Edits to a minibinder against ribosomal protein uL11

The target is large ribosomal subunit protein uL11 from Xanthobacter autotrophicus.

Target sequence: MAKKITGYVKLQVPAGSANPAPPIGPALGQRGLNIMEFCKAFNAQTAQLEKGMPIPVVITAYQDRSFTFELKTPPVSYFLKKAAGLETKKKPGSGSKTPGKGTFVGKVTRAQLSEIAEKKMKDLNCETVEAAVQMIEGSARSMGLQVQG

Starting binder, the first reference: MSEELKREIAYFEEAKKEFKGEKRKFVENMIQFMKEMPNIPVLLNPEIMKEQIQNLKDYLEEMKEEQ

The two are predicted to dock like this:
């Protein structure tokens, strides 16, 4: 017998690090959901992932205040930043990095774009990998990344 | 803030002293959530608030046993 859905909660939760802090606690609390049950289950399911990886989660709330949740793939910008090595995000003085045109903040290869596209195909409403790669390439260029390959 | 909620927060504040690092930060986050409960209309229902606090306590006790 299917339970009646009363709502959805959409969050980004760091892998292995779910806790009652905002936004998780208040978001689930507003629906009377068991916050610690979510934190325990999410942390268990993400224990094998890189700690702190931003995981989009869709939590389905039911009329008896039970819930289920589905994990999504991280945003494209996260994968592009890792591929380009931009996790080292500090630069000395932010105002002088544009000495000329064509300056990039990092580099990615087309092979890396294809890998990211395959990971994201499940979450994208794209019919082909080429369409997904073009979208991801556009995102990379918008972030200031040079596409090589 | 109710006297019951104040006493529960004080209990968690004392328990926090027994933890370090990530576990201590987790307890701090539990305390912060309890302080925000009065601002959440569903949690103004005393039965629902008690359920949430008990769920936090159960996990706190699990954390103590793991040390």
């Amino acid at each position: 017998m299917a339970k009646k859905i009363t709502g959805y909660v959409k969050l980004q939760v760091p892998a292995g690090s779910a806790n009652p802090a905002p936004p998780i606690g208040p978001a689930l609390g507003q629906r009377g959901l068991n916050i610690m049950e979510f934190c325990k289950a999410f942390n268990a399911q993400t224990a094998q992932l890189e700690k702190g990886m931003p995981i989009p989660v869709v939590i389905t709330a039911y009329q008896d205040r039970s819930f289920t949740f589905e994990l999504k793939t991280p945003p494209v910008s996260y994968f592009l930043k890792k591929a380009a090595g931009l996790e080292t995000k500090k630069k000395p003085g932010s105002g002088s990095k544009t000495p000329g045109k064509g300056t990039f903040v990092g580099k990615v290869t087309r092979a890396q774009l294809s890998e990211i596209a395959e990971k994201k195909m499940k979450d994208l409403n794209c019919e082909t990998v080429e369409a997904a790669v073009q979208m991801i390439e556009g995102s990379a260029r918008s972030m200031g990344l040079q596409v090589q390959g | 803030m109710s006297e019951e909620l104040k006493r529960e927060i004080a209990y968690f504040e004392e328990a926090k002293k027994e933890f370090k690092g990530e576990k201590r930060k987790f307890v701090e986050n539990m305390i912060q959530f309890m302080k925000e409960m009065p601002n959440i209309p569903v949690l103004l229902n005393p039965e629902i608030m008690k359920e949430q606090i008990q769920n936090l306590k159960d996990y706190l006790e699990e954390m103590k046993e793991e040390q």

Every structure and outcome here is a computed prediction, not a laboratory measurement.

Carrying E36I and Y59I, the binder is predicted to bind far more weakly than the reference. In the reference, Tyr59 on helix 3 lies against target Met36 and Lys40, while Glu36 on helix 2 only grazes target Pro22 and Pro26. The mutant cannot be placed reliably, so its contacts are unknown. Losing the broad tyrosine ring seems the likelier cost, though neither edit is tested alone.

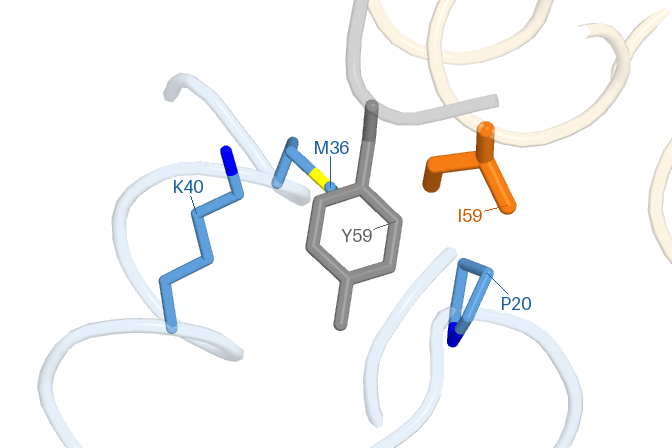
Y59I beside target Pro20, Met36 and Lys40, with the old side chain in gray, the new one in orange and target residues in blue. Here and below, any dashes link polar atoms that lie close in one sampled model; the discussion ignores those that don't recur across predictions.

Were the binder to take on E22D and V42L, the expected result would be a large loss of binding. Binder Glu22 on helix 2 forms a salt bridge with target Lys51, and Val42 in the binder's loop meets target Gln30. No dependable complex emerges for the mutant. Aspartate keeps the charge with less reach and leucine adds bulk, but the contacts do not explain so large a loss.

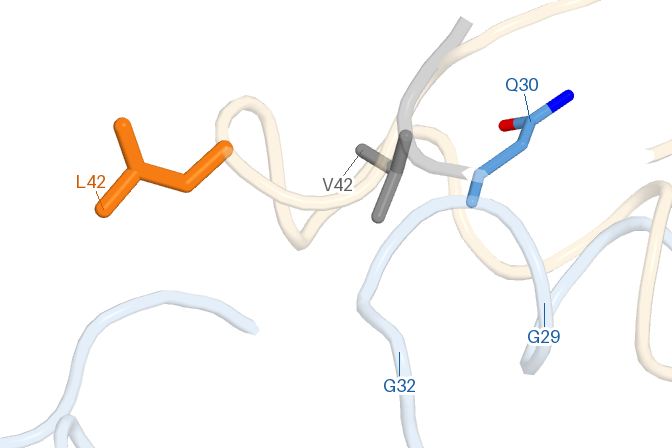
V42L near target Gly29, Gln30 and Gly32, with the mutant laid onto the reference pose.

In the mutant with F26I and F33V, the modelled bond with the target is far weaker than in the reference. Both rings project from binder helix 2: Phe26 covers target Asn19, Pro20 and Met36, and Phe33 covers target Pro20, Gly25, Pro26 and Ile35. The mutant's position is uncertain. Shorter side chains that branch near the backbone may fill this largely nonpolar patch poorly, and they also tend to suit a helix less well.

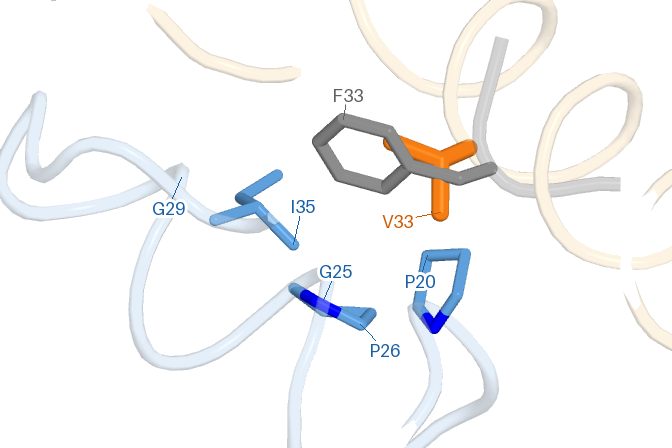
F33V among target Pro20, Gly25, Pro26 and Ile35.

After F26N and F33I, the binder is predicted to hold the target far more loosely than the reference does. The same two rings leave the surface around target Pro20, and again no trustworthy arrangement results. Polar asparagine and compact isoleucine probably cannot replace their hydrophobic coverage, although the share of each is unknown.

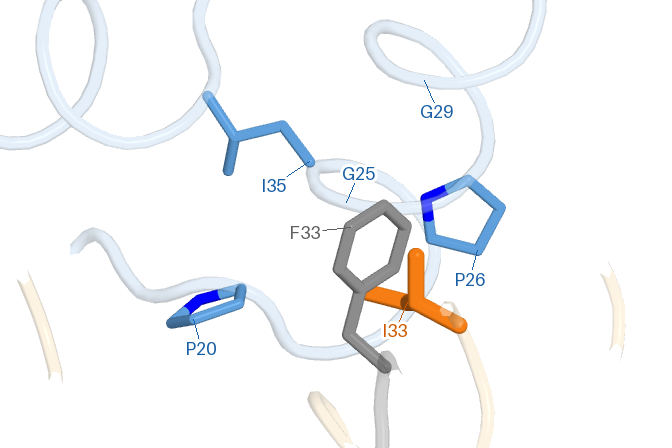
F33I with target Pro20, Gly25, Pro26 and Ile35.

Carrying N29I and E36F, the binder has far lower computed affinity than the reference. Binder Asn29 on helix 2 hydrogen-bonds to target Asn19 and rests along target Asn19, Pro20 and Ala21, while binder Glu36 sits at the fringe. The mutant has no clear binding geometry. Isoleucine may fit this stretch awkwardly, or the new ring may intrude on the target's prolines.

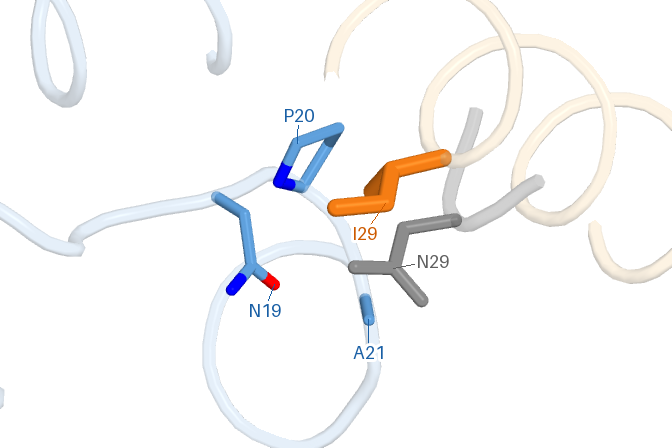
N29I beside target Asn19, Pro20 and Ala21.

Were the binder to take on N29A and L56M, the predicted result would be improved binding. Binder Ala29 gives up the hydrogen bond but still meets target Asn19, Pro20 and Ala21. On helix 3, Met56 keeps leucine's contact with target Met36 and loses that with target Pro20. The salt bridge from binder Glu22 also disappears. These losses do not explain the gain, though alanine may help by favoring the helix. This mutant becomes the reference.

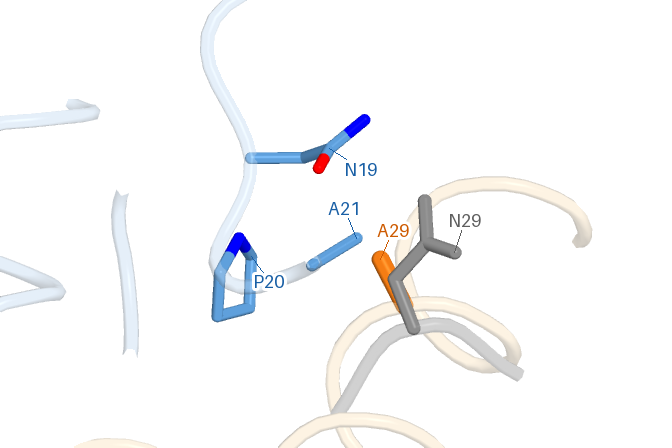
N29A beside target Asn19, Pro20 and Ala21.

In the mutant with F26L and I48M, the bond with the target is predicted to be about as strong as in the reference. Binder Leu26 retains target Asn19 but no longer reaches Pro20 or Met36. On helix 3, Met48 settles against target Arg65, which isoleucine only brushes. A ring at position 26 thus appears dispensable, though the edits could offset each other. Neither is kept.

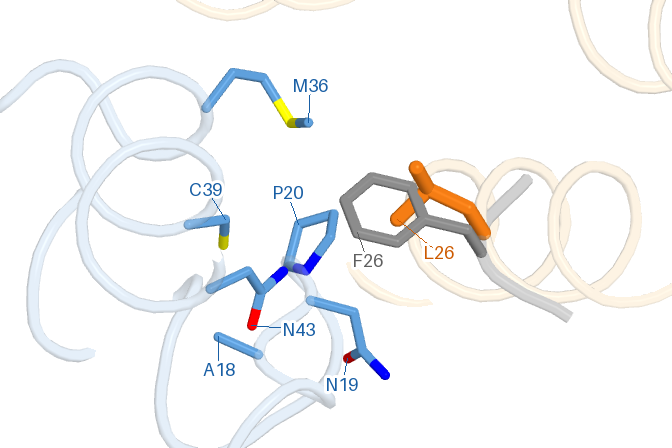
F26L near target Ala18, Asn19, Pro20 and Met36.

After F26M and V42R, the binder is expected to grip the target more tightly than the reference does. Binder Met26 keeps target Asn19 and Pro20 but loses target Met36, and binder Ala29 slips off Pro20. Where valine meets only target Gln30, Arg42 also reaches target Arg31 and hydrogen-bonds to its backbone. The longer, polar side chain may anchor the loop while flexible methionine stands in for the ring. Both edits enter the reference.

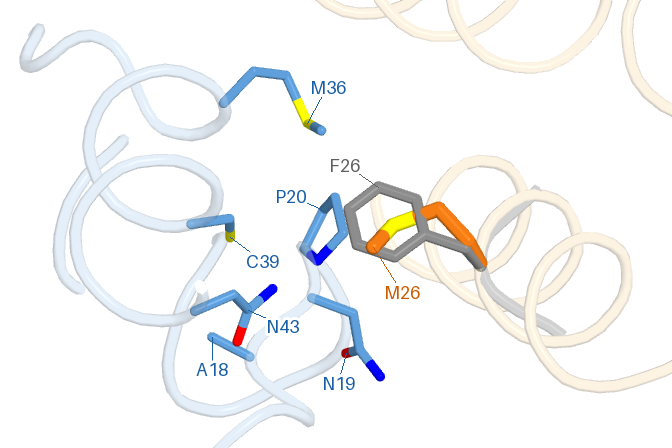
F26M near target Ala18, Asn19, Pro20 and Met36.

Carrying E51L and N55K, the binder is modelled as a far weaker partner than the reference. On helix 3, Glu51 pairs with target Arg65, and Asn55 hydrogen-bonds to target Asn34 while touching target Met36. Leu51 finds no lasting contact, and Lys55 merely leans on Asn34. In the loop, binder Leu43 replaces Ile40 against target Gln30. Removing two matched polar interactions plausibly accounts for the loss.

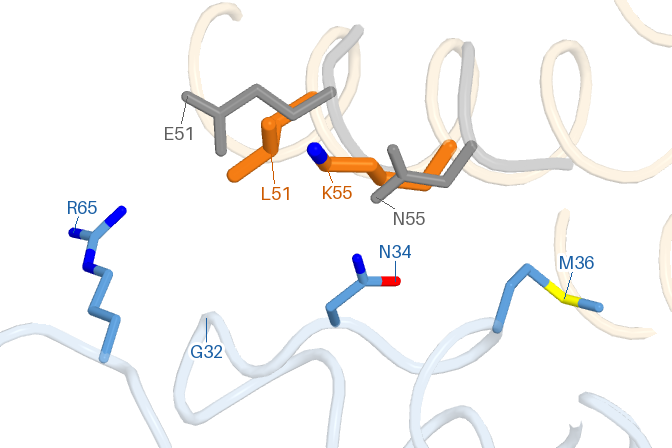
N55K and E51L with target Asn34, Met36 and Arg65.

Were the binder to take on M26T and A29I, predicted binding would fall far below that of the reference. Binder Thr26 loses methionine's hold on target Asn19 and Pro20. Ile29 adds Pro20 to alanine's contacts, but binder Gln32 parts from target Pro22. Threonine is probably too short, and two beta-branched residues may strain helix 2.

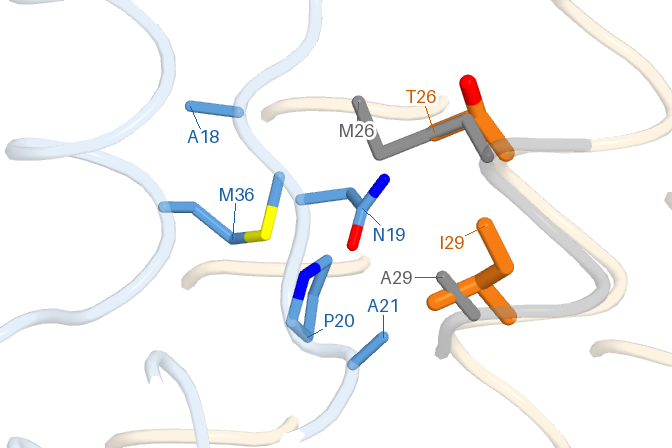
A29I and M26T with target Asn19, Pro20, Ala21 and Met36.

In the mutant with E51L and N55D, the computed bond with the target is far weaker than in the reference. Binder Asp55 preserves the hydrogen bond to target Asn34, though not the contact with target Met36, and Leu51 only skims target Arg65. A large loss with that hydrogen bond intact points toward the missing salt bridge, but the new charge at position 55 could contribute.

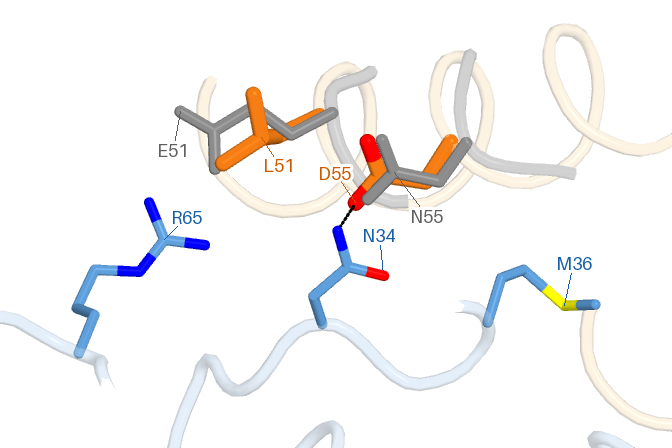
N55D and E51L with target Asn34, Met36 and Arg65.

After L43S and E51K, the binder is predicted to hold on more loosely than the reference does. Binder Leu43 in the loop covers target Gly29, whereas serine hardly reaches target Gln30. Lys51 has no stable partner, as might be expected of a positive charge replacing the one that attracts target Arg65. Binder Ile48 gains contact with target Gly32 and Arg65, perhaps softening the loss, while binder Ile40 leaves Gln30.

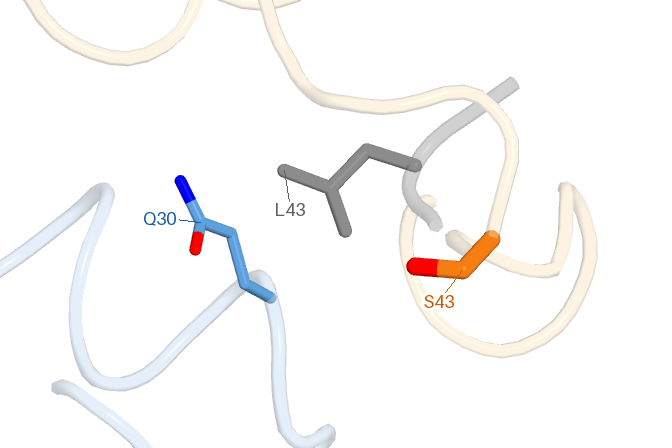
L43S near target Gln30, with the reference binder laid onto the mutant's pose.

Carrying A29G and I40L, the binder is expected to bind more weakly than the reference. Binder Gly29 trades alanine's contacts with target Asn19 and Ala21 for a hydrogen bond between its backbone and that of Ala21. In the loop, Leu40 keeps target Pro26 but loses Gln30, which binder Leu43 picks up. Binder Gln32 shifts from target Pro22 to Ala21, and binder Glu22 meets target Lys51. Either glycine's flexibility or leucine's shape could be responsible.

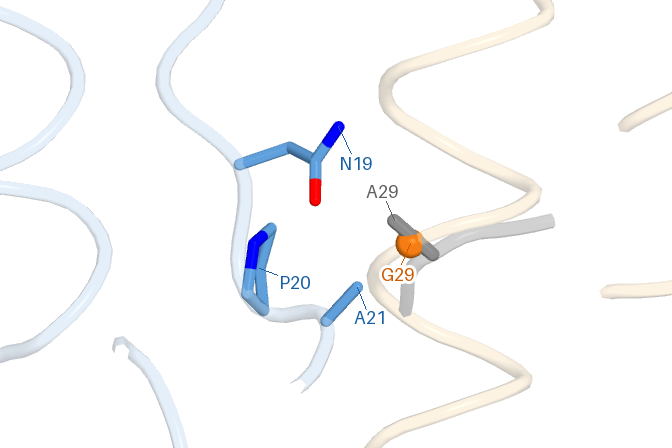
A29G beside target Asn19, Pro20 and Ala21.

Were the binder to take on A29G and R42K, the modelled result would be little change in binding. Binder Gly29 makes the same backbone bond, and Gln32 shifts as before. Lys42 keeps target Gln30 but loses arginine's links to target Arg31, suggesting that these are not essential. Since glycine is tolerated here, I40L looks the likelier liability in the previous mutant. The reference stays.

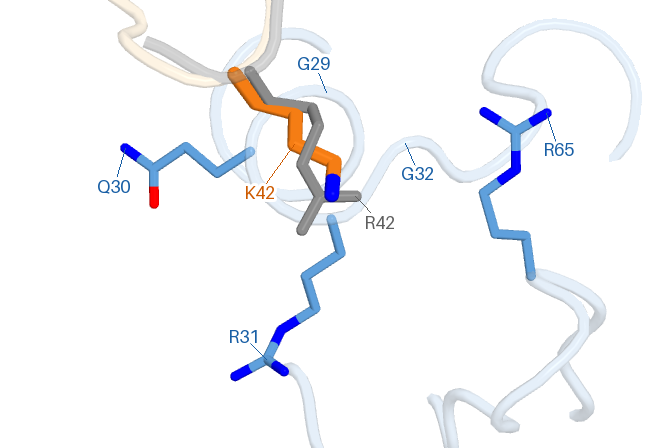
R42K near target Gln30, Arg31 and Arg65.

In the mutant with R42E and Q52F, predicted affinity roughly matches the reference. Binder Glu42 touches target Gln30 but not Arg31. On helix 3, Gln52 hydrogen-bonds to the backbone of target Leu33 and contacts target Ile35. Phenylalanine forfeits that bond and spreads over target Gly29, Gly32, Leu33 and Ile35. The glycines may offer a flat seat for the ring, balancing the lost polar contacts. Neither edit is retained.

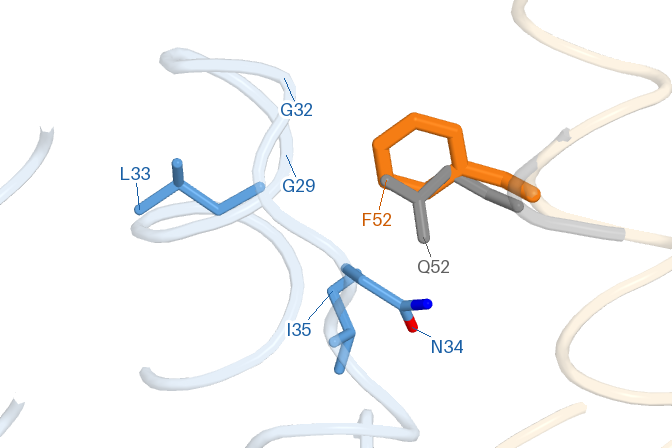
Q52F among target Gly29, Gly32, Leu33 and Ile35.

After I48L and Q52E, the binder is computed to hold the target about as tightly as the reference does. Binder residue 48 remains only marginally in touch with target Arg65. Glu52 still rests on target Ile35 and hydrogen-bonds to its backbone instead of that of Leu33, while binder Arg42 adds contact with target Gly32. One backbone bond apparently substitutes for another, and the reference is unchanged.

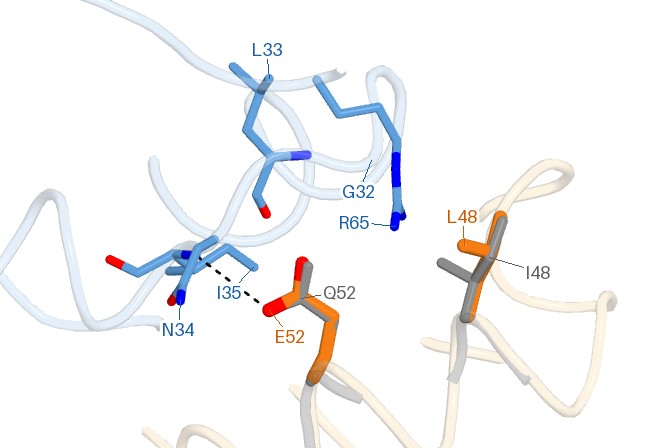
Q52E and I48L with target Leu33, Ile35 and Arg65.

Carrying F33M and I40V, the binder is predicted to bind more strongly than the reference. Binder Met33 preserves the ring's contacts with target Pro20, Gly25, Pro26 and Ile35, and Val40 still meets target Pro26 and Gln30. Nearby, binder Ala29 regains target Pro20, binder Glu36 settles on target Pro22, and binder Arg42 gains a backbone hydrogen bond to Gln30. The slimmer pair may let helix 2 and the loop sit closer to the target. Both edits are carried forward.

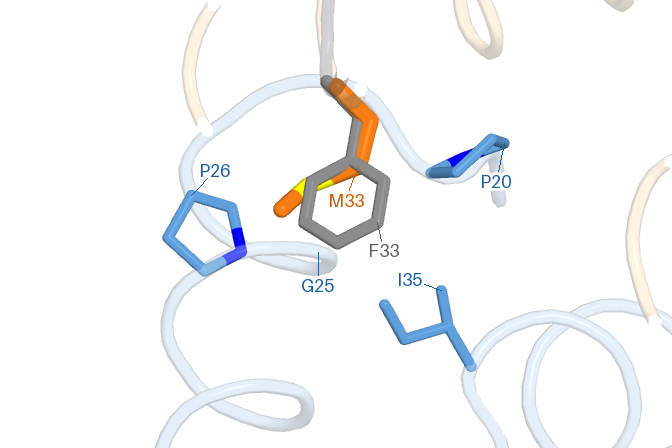
F33M among target Pro20, Gly25, Pro26 and Ile35.

Were the binder to take on N55Y and E62Y, the expected result would be a large drop in binding from the new reference. On helix 3, Tyr55 touches target Asn34 but loses asparagine's hydrogen bond and its contact with target Met36. Tyr62 lies against target Lys40 without glutamate's salt bridge. Binder Leu43, Gln52 and Met56 gain contacts, but Val40 leaves target Pro26 and Arg42 loses its bond to target Gln30. Aromatic bulk seems a poor substitute for polar pairing here, and the edits are dropped.

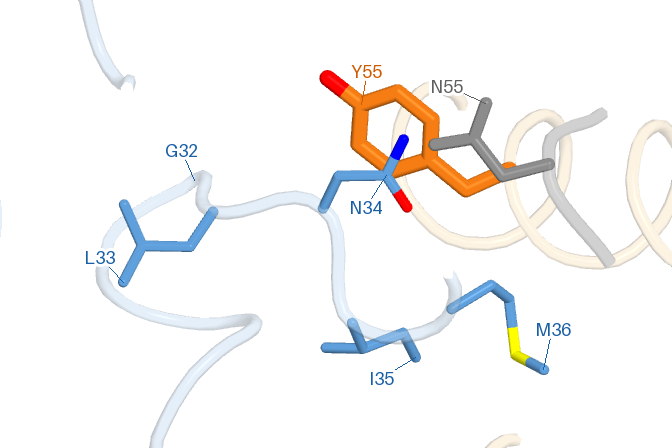
N55Y near target Leu33, Asn34, Ile35 and Met36.

The best design overall carries F26M, N29A, F33M, I40V, V42R and L56M. It is predicted to bind far better than the starting binder, with a confidently modelled interface.

Final sequence: MSEELKREIAYFEEAKKEFKGEKRKMVEAMIQMMKEMPNVPRLLNPEIMKEQIQNMKDYLEEMKEEQ

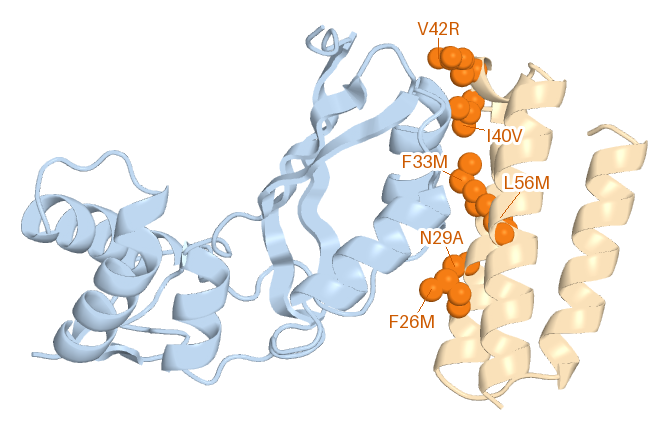
The final complex, with the target in pale blue, the binder in pale orange and side chains that differ from the start as orange spheres.

Against this target, the predictions favor a close-fitting nonpolar face around target Pro20, Pro26, Ile35 and Met36. Binder Met30, Met33, Met56 and Tyr59 supply much of it, with Met26 and Ala29 along target Asn19. Methionine suits binder positions 26 and 33, a small residue suits 29, and valine at 40 spans target Pro26 and Gln30. Arginine at binder position 42 belongs to the best design despite lying near the like charge of target Arg65, and lysine and glutamate are tolerated in the pairs tried. Binder positions 48 and 52 also appear permissive.

Around that face, the predictions favor matched polar partners: binder Glu51 with target Arg65, binder Asn55 with target Asn34, and binder Glu62 with target Lys40. Binder Glu22 pairs with target Lys51 in the final design, although that bridge comes and goes. They disfavor short or beta-branched replacements at binder positions 26 and 33, isoleucine at 29 or 59, and removal of the polar pairs on helix 3. Because every mutant carries two edits, each preference at a single position remains an inference.